Target, 6-carboxy-5,6,7,8-tetrahydropterin synthase from Actinomycetes: MYEAGTERGVRAFHTMPDMPPPEGEKHSHDYRLALVVSREQLDEKGMVVDLDVLVGALEDLTKQLQDNDLDEIVAPEIGKEAVTVEDFAHWVHGRIGAAIGTPGATLSVRVYENATEFGGYSGVLA

Starting nanobody, numbered sequentially: EVQLVESGGGLVQAGGSLRLSCVASGISVSTSLLAWYRQPPGNERDWVATIYRETINYADSVKGRFTVSRDNAKNTLYLQMNSLEPEDTATYYCWDFGNNIWGQGTLVTVSS

Folding the sequences together gives this model.
Amino acid sequence: MYEAGTERGVRAFHTMPDMPPPEGEKHSHDYRLALVVSREQLDEKGMVVDLDVLVGALEDLTKQLQDNDLDEIVAPEIGKEAVTVEDFAHWVHGRIGAAIGTPGATLSVRVYENATEFGGYSGVLA
Amino acid sequence: EVQLVESGGGLVQAGGSLRLSCVASGISVSTSLLAWYRQPPGNERDWVATIYRETINYADSVKGRFTVSRDNAKNTLYLQMNSLEPEDTATYYCWDFGNNIWGQGTLVTVSS
Repeated sequence: MYEAGTERGVRAFHTMPDMPPPEGEKHSHDYRLALVVSREQLDEKGMVVDLDVLVGALEDLTKQLQDNDLDEIVAPEIGKEAVTVEDFAHWVHGRIGAAIGTPGATLSVRVYENATEFGGYSGVLA
Repeated sequence: EVQLVESGGGLVQAGGSLRLSCVASGISVSTSLLAWYRQPPGNERDWVATIYRETINYADSVKGRFTVSRDNAKNTLYLQMNSLEPEDTATYYCWDFGNNIWGQGTLVTVSS
């Protein structure tokens, strides 16, 4: 599979209501959102995806999230009260996937809360 | 408040042309990531094209027949559809990525 990707950091807030402090209280993480698009065959321009669109979409998305509460932005769209890193990754997948317009390609999203640990979501774009 | 309003749909014979408009308010078409989608009757919405600044990308099924453009002074996004085929029959939507806002759609029917 051919691959193209990008990543960007963003600070955002959330709460895990059924957890003891600090997770059960509003707190922030410095997330790193890592995106990889993959496909079996390059397009007619010799690319996996238009990187200008992928980078621009991620930049715009992180500007929307910066210093905001995921429970107010993400949670309503996924129909949940709290946002795990896996849920966040799935939401990012949906938003970026709809923007980049590469049906049949696979988008992989990893959301890192620190240098090494992540939750992720991968799926074929419709 | 962000709003997108599509217009220009209608009935056209195969081989014909239509130009769709998407008038935006609350955002700027010159800087926003915008897309055209279409929903054929009884089917899911399909991606048609994305425009972001100087970059325009098209679905394979419409390349060479459809052209996206914009008029920044009127804050309007256009979809020029040429060589229309019956499979192009759908409700066409414009979409603003930044706010996740869809227009109400405009119906295009292509008859043989």

All structures and binding outcomes here are computed predictions, and none has been tested by experiment.

## Step 1: Asn100 to Ala

The binder's Asn100, in CDR3, rests against target Arg95. In the Ala variant, the predicted hold on the target is far weaker, and the starting design remains the baseline. No reliable binding position emerges, suggesting that a methyl group cannot replace the polar amide beside arginine.

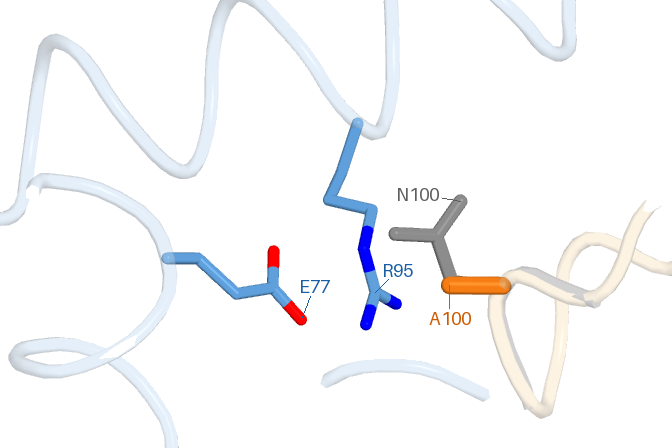
Asn100 to Ala near target Glu77 and Arg95, overlaid on the earlier pose, with the old side chain gray, the new one orange and target residues blue. The close-ups each come from a single predicted structure, whose polar contacts are dashed; the discussion ignores those that don't recur across predictions.

## Step 2: Tyr52 to Thr, Asn100 to Ser

The binder's Tyr52, in CDR2, lies over target Gly56, while Asn100 meets target Arg95. With both mutations, predicted recognition of the target is much poorer, and the baseline stands. The binder has no dependable placement. Both side chains shrink, and either could be responsible.

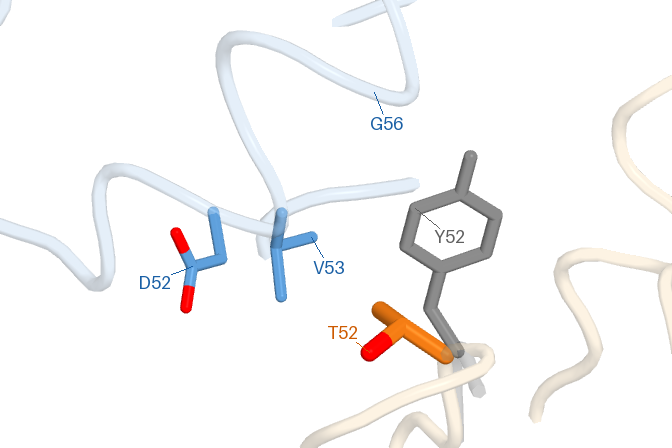
Tyr52 to Thr, overlaid on the earlier pose, with target Asp52, Val53 and Gly56.

## Step 3: Thr50 to Phe

The binder's Thr50, in CDR2, hydrogen-bonds to the backbone of target Ala99. When Phe is modeled here, the complex is strongly destabilized, so Thr stays. No convincing arrangement forms. Phe lacks the hydroxyl, and its ring may be too bulky so near the target backbone.

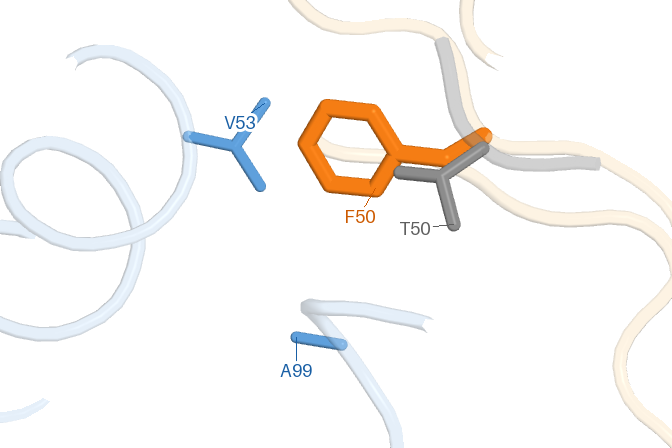
Thr50 to Phe, with target Val53 and Ala99.

## Step 4: Thr50 to Leu

Leu now replaces the same binder threonine, the hydrogen-bond partner of target Ala99. Introducing it is predicted to lower binding sharply, and it is discarded. The binder's position is again uncertain. Since an aliphatic chain fares like a ring, the site probably needs a hydroxyl, a small residue, or both.

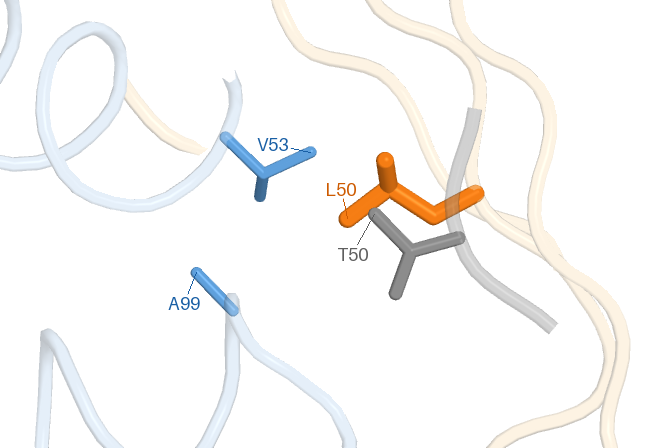
Thr50 to Leu, with target Val53 and Ala99.

## Step 5: Thr55 to Ala, Phe97 to His

The binder's Thr55, in CDR2, touches target Val53. Its Phe97, in CDR3, nestles among target Ala57, Asp60, Leu61, Arg95 and Ala99. With both mutations, binding would probably be greatly improved, and this variant becomes the baseline.

His97 keeps the contacts with Ala57 and Ala99 and hydrogen-bonds to target Asp60 and the Arg95 backbone. Ala55 only grazes target Asp50 and Val53, while the binder's Asn57 gains a hydrogen bond to Asp50. A polar ring may suit this partly charged site, and a smaller residue 55 may let CDR2 settle, but their contributions cannot be separated.

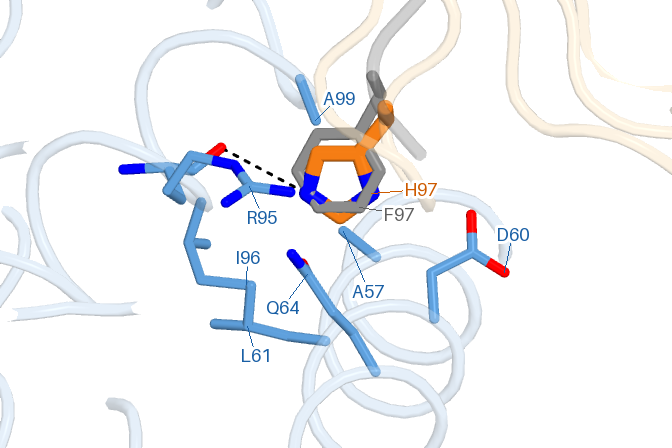
Phe97 to His, with target Ala57, Asp60, Leu61, Gln64, Arg95, Ile96 and Ala99.

## Step 6: Thr50 to Ile, Asn100 to Leu

The binder's Thr50 bonds to the backbone of target Ala99. In this baseline, Asn100 touches target Arg95 and also hydrogen-bonds to target Glu77. In the double variant, the predicted grip is far weaker, and neither mutation is kept. No clear binding mode appears. Each mutation replaces a hydrogen-bonding group with hydrocarbon, so either could contribute.

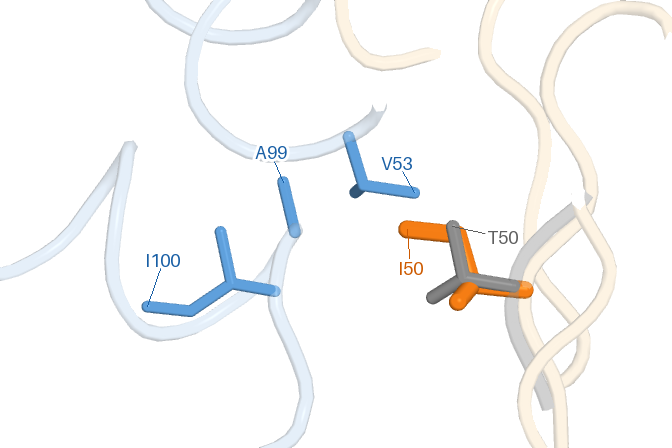
Thr50 to Ile, overlaid on the earlier pose, with target Val53, Ala99 and Ile100.

## Step 7: His97 to Tyr

The binder's His97 contacts target Ala57 and Ala99 and hydrogen-bonds to target Asp60 and Arg95. In the Tyr variant, predicted recognition is better, making it the new baseline.

Tyr97 hydrogen-bonds to the Ala57 backbone and lies against Ala57, Asp60, Arg95 and Ala99. Elsewhere, binder Tyr52 reaches target Val53 and the binder's Gly98 backbone bonds to target Gln64, although Asn100 loses its bond to target Glu77. Tyrosine likely helps by combining a broad ring with a polar tip.

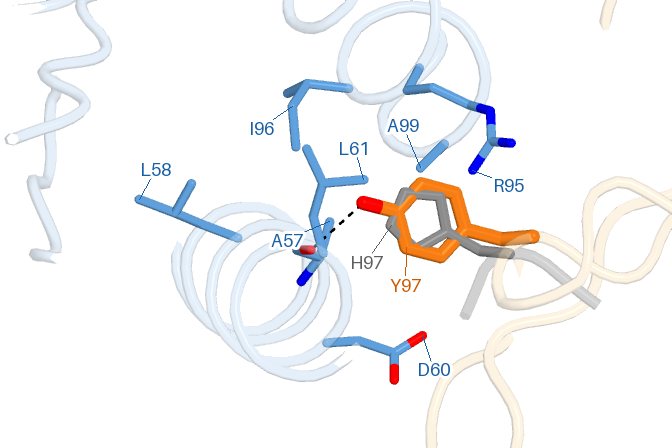
His97 to Tyr, with target Ala57, Leu58, Asp60, Leu61, Arg95, Ile96 and Ala99.

## Step 8: Asn57 to Asp, Asn100 to Gly

The binder's Asn57, in CDR2, hydrogen-bonds to target Asp50, and Asn100 leans on target Arg95. When both mutations are modeled, the complex is severely destabilized, so the baseline holds. The binder cannot be placed reliably. Asp57 would face another negative charge and Gly100 has no side chain to offer, so both are plausible causes.

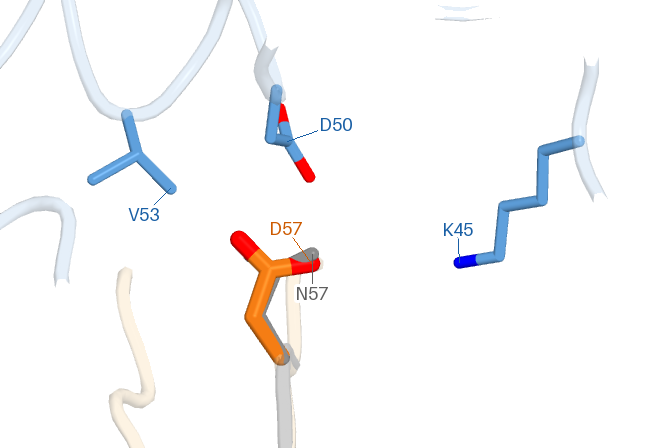
Asn57 to Asp, overlaid on the earlier pose, with target Lys45, Asp50 and Val53.

## Step 9: Leu33 to Asn, Ala55 to Arg

The binder's Leu33, in CDR1, covers target Ala57 and Ala99, while Ala55 brushes target Asp50 and Val53. Introducing the pair is expected to lower binding, and it is set aside. The binder docks differently: Asn33 bonds to the backbone of target Ile78, and Arg55 bonds to the target's Gly79 backbone and forms a salt bridge with Glu81. These polar contacts apparently do not repay the loss of the original fit.

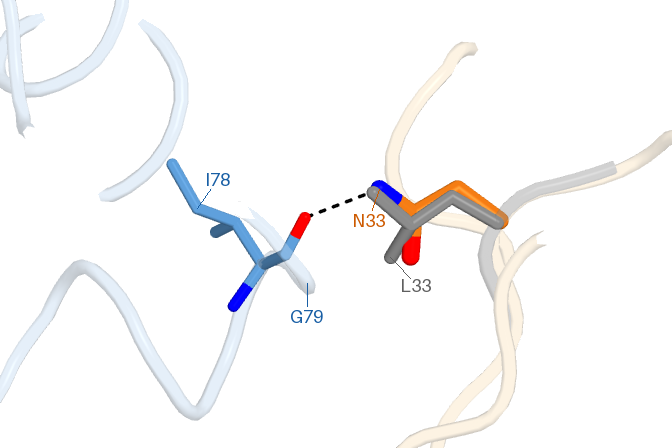
Leu33 to Asn, with the old binder overlaid on the new pose beside target Ile78 and Gly79.

## Step 10: Leu33 to Ser, Gly98 to Tyr

The binder's Leu33 sits on target Ala57 and Ala99, and Gly98, in CDR3, bonds through its backbone to target Gln64. With both mutations, binding would probably be badly compromised, so the baseline is retained. The pose shifts, with Ser33 bonding to the backbone of target Ile78 and Tyr98 skimming target His90. Both variants with a polar residue 33 move, hinting that Leu33 helps position the binder, though neither isolates its role.

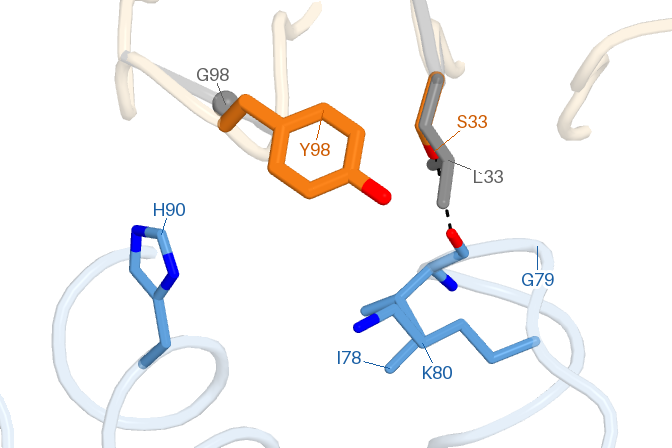
Leu33 to Ser and Gly98 to Tyr, with the old binder overlaid on the new pose beside target Ile78, Gly79, Lys80 and His90.

## Step 11: Gly98 to Val

The binder's Gly98 contributes a backbone hydrogen bond to target Gln64. In the Val variant, the predicted hold is stronger, and it becomes the baseline. Val98 keeps that bond and presses against target Asp60, while binder Tyr97 trades its Asp60 contact for target Leu61. A compact branched side chain probably fills spare room and may stiffen the loop.

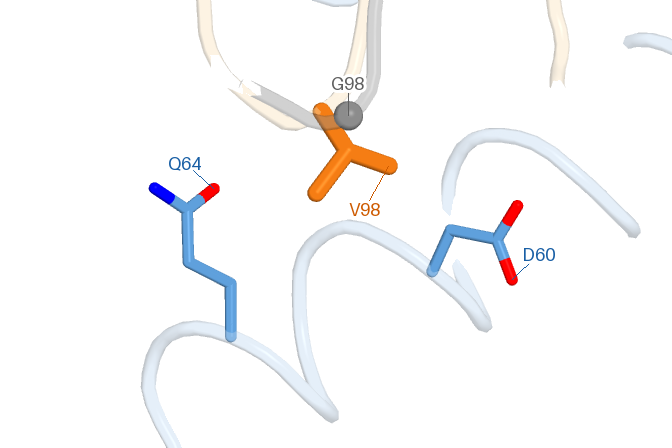
Gly98 to Val, with target Asp60 and Gln64.

## Step 12: Leu33 to Ile

The binder's Leu33 spans target Ala57 and Ala99. In the Ile variant, predicted recognition is essentially intact, and with no clear gain the baseline keeps Leu. Ile33 contacts target Gly56 and Ala57, and binder Tyr52 picks up target Asp52. This nonpolar patch seems to accept either hydrophobic shape.

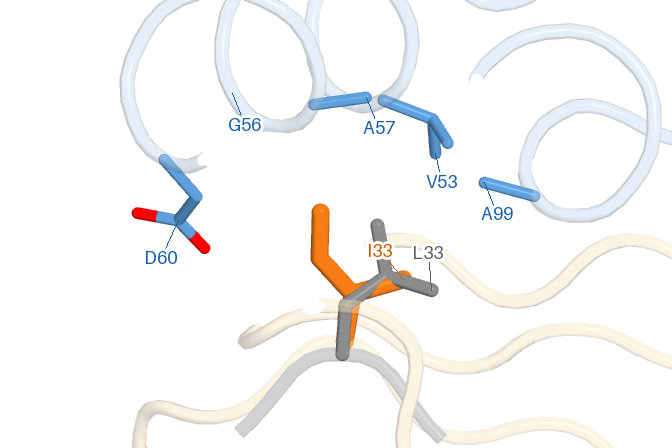
Leu33 to Ile, with target Val53, Gly56, Ala57, Asp60 and Ala99.

## Step 13: Thr50 to Glu, Tyr97 to Arg

The binder's Thr50 bonds to the backbone of target Ala99. Its Tyr97 lies among target Ala57, Leu61, Arg95 and Ala99, hydrogen-bonding to Ala57 and Arg95. When the pair is modeled, the complex is heavily destabilized, and both mutations are dropped. No trustworthy placement results. Glu50 may put a charge against a backbone carbonyl, and Arg97 may be repelled by target Arg95.

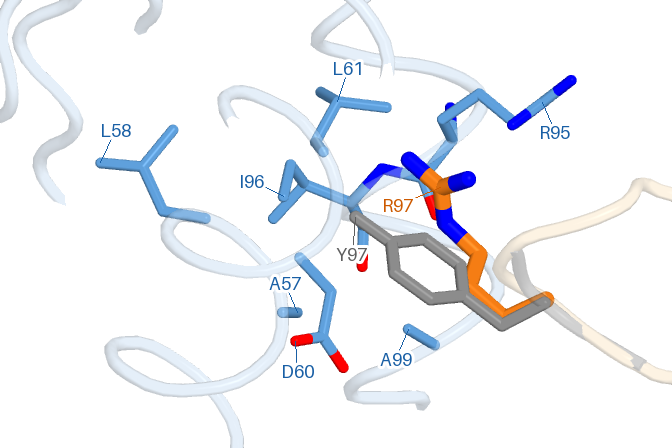
Tyr97 to Arg, overlaid on the earlier pose, with target Ala57, Leu58, Asp60, Leu61, Arg95, Ile96 and Ala99.

## Step 14: Trp95 to Met

The binder's Trp95, in CDR3, lies across target Ala98 and Ala99. Introducing Met is predicted to reduce binding steeply, so Trp stays. The model finds no settled position for the binder. A thin, flexible chain probably cannot cover these small alanines as the flat indole does.

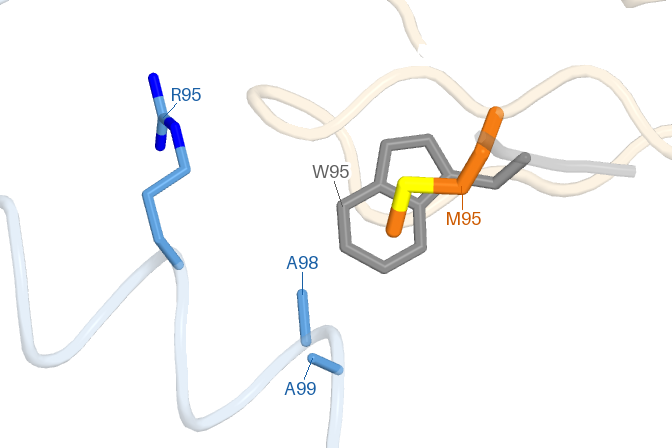
Trp95 to Met, with target Arg95, Ala98 and Ala99.

## Step 15: Thr50 to Met, Tyr97 to Trp

The binder's Thr50 bonds to target Ala99, and Tyr97 sits between target Ala57, Leu61, Arg95 and Ala99. With both mutations, binding would probably be seriously compromised, and the baseline is unchanged. The docking is uncertain. Earlier substitutions suggest that losing Thr50 could be enough, so Trp97 cannot be judged separately.

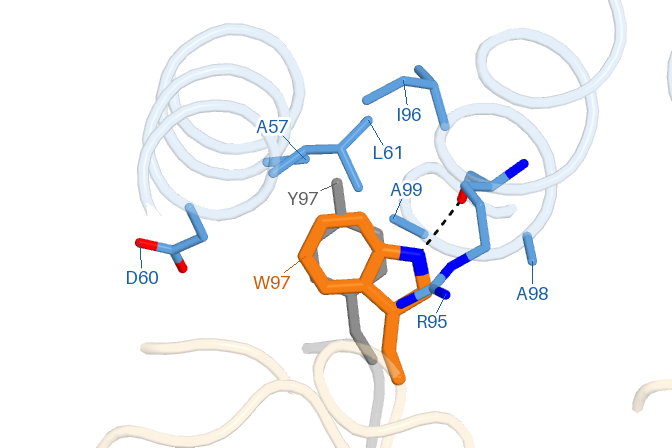
Tyr97 to Trp, with target Ala57, Asp60, Leu61, Arg95, Ile96, Ala98 and Ala99.

## Step 16: Tyr97 to Ile

The binder's Tyr97 bonds to the backbone of target Ala57 and contacts target Leu61, Arg95 and Ala99. In the Ile variant, the computed hold is far weaker, so Tyr stays. Ile97 retains only the Ala99 contact and the backbone bond to Arg95. Binder Val98 gains packing against target Gln64, but Trp95 loses target Ala99. Ile appears too short to span the site as a ring does.

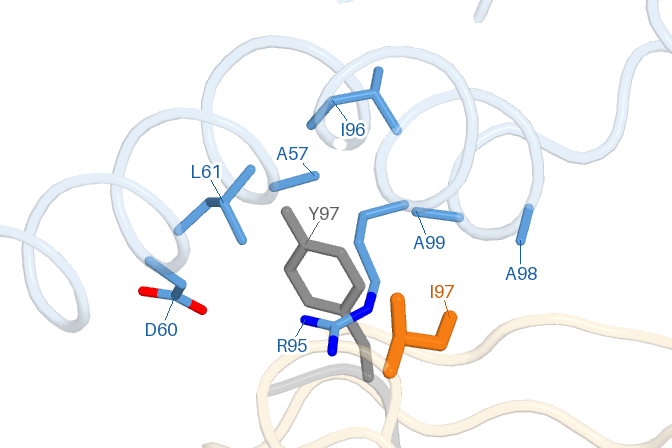
Tyr97 to Ile, with target Ala57, Asp60, Leu61, Arg95, Ile96, Ala98 and Ala99.

## Step 17: Asn57 to Glu

The binder's Asn57 touches and hydrogen-bonds to target Asp50. In the Glu variant, predicted recognition is much poorer, and the baseline stands. No credible docking remains. Glu, like Asp before it, cannot donate the amide's hydrogen bond and is probably repelled by Asp50.

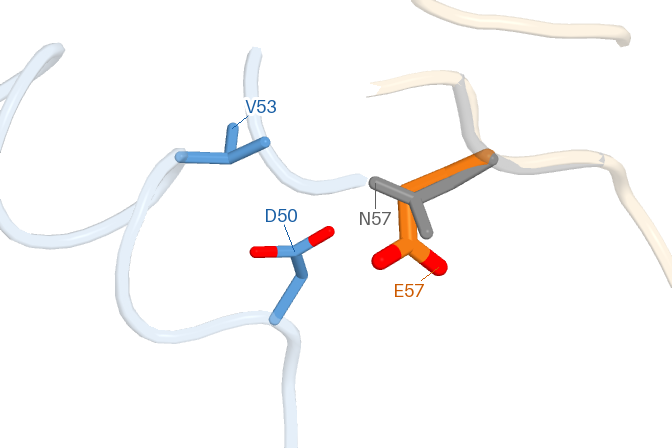
Asn57 to Glu, overlaid on the earlier pose, with target Asp50 and Val53.

## Final design

The best design carries Thr55 to Ala, Phe97 to Tyr and Gly98 to Val. It has a confidently modeled interface and is predicted to bind far better than the start.

Final sequence: EVQLVESGGGLVQAGGSLRLSCVASGISVSTSLLAWYRQPPGNERDWVATIYREAINYADSVKGRFTVSRDNAKNTLYLQMNSLEPEDTATYYCWDYVNNIWGQGTLVTVSS

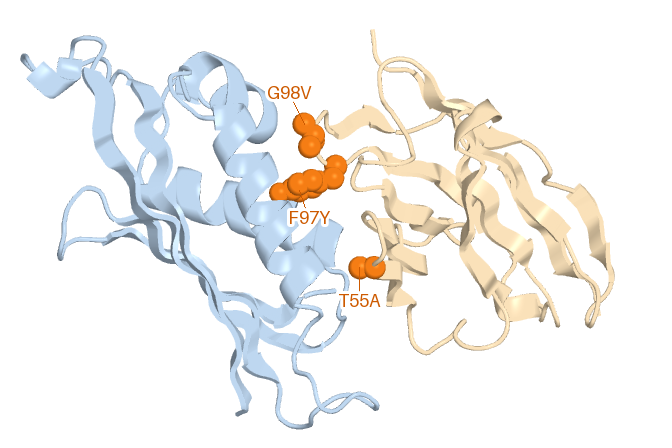
The whole final complex, with the target pale blue, the binder pale orange and side chains that differ from the start as orange spheres.

## What the target wants

The predictions favor covering the target's helical alanines, Ala57, Ala98 and Ala99, with hydrophobic side chains and bonding to the nearby backbone. On the binder, that means Trp95, Leu or Ile at 33, and a ring with a polar tip at 97, where Tyr does best. Compact Val98 adds contact with target Asp60 while preserving the backbone bond to target Gln64.

They also favor small, neutral polar binder residues: Thr50 at the target's Ala99 backbone, Asn57 at target Asp50 and Asn100 beside target Arg95. Binder Ala55 is never tested alone. Framework residues Tyr37, Trp47 and Lys63, never varied, meet target Ala98, the Gly101 to Pro103 loop and Glu44, respectively.

On the binder, the predictions argue against larger nonpolar residues at 50, negative charge at 57, losing the ring at 95 or 97, and trimming Asn100 to Ala. Polar residues at 33 also look unfavorable, though that evidence comes only from paired mutations.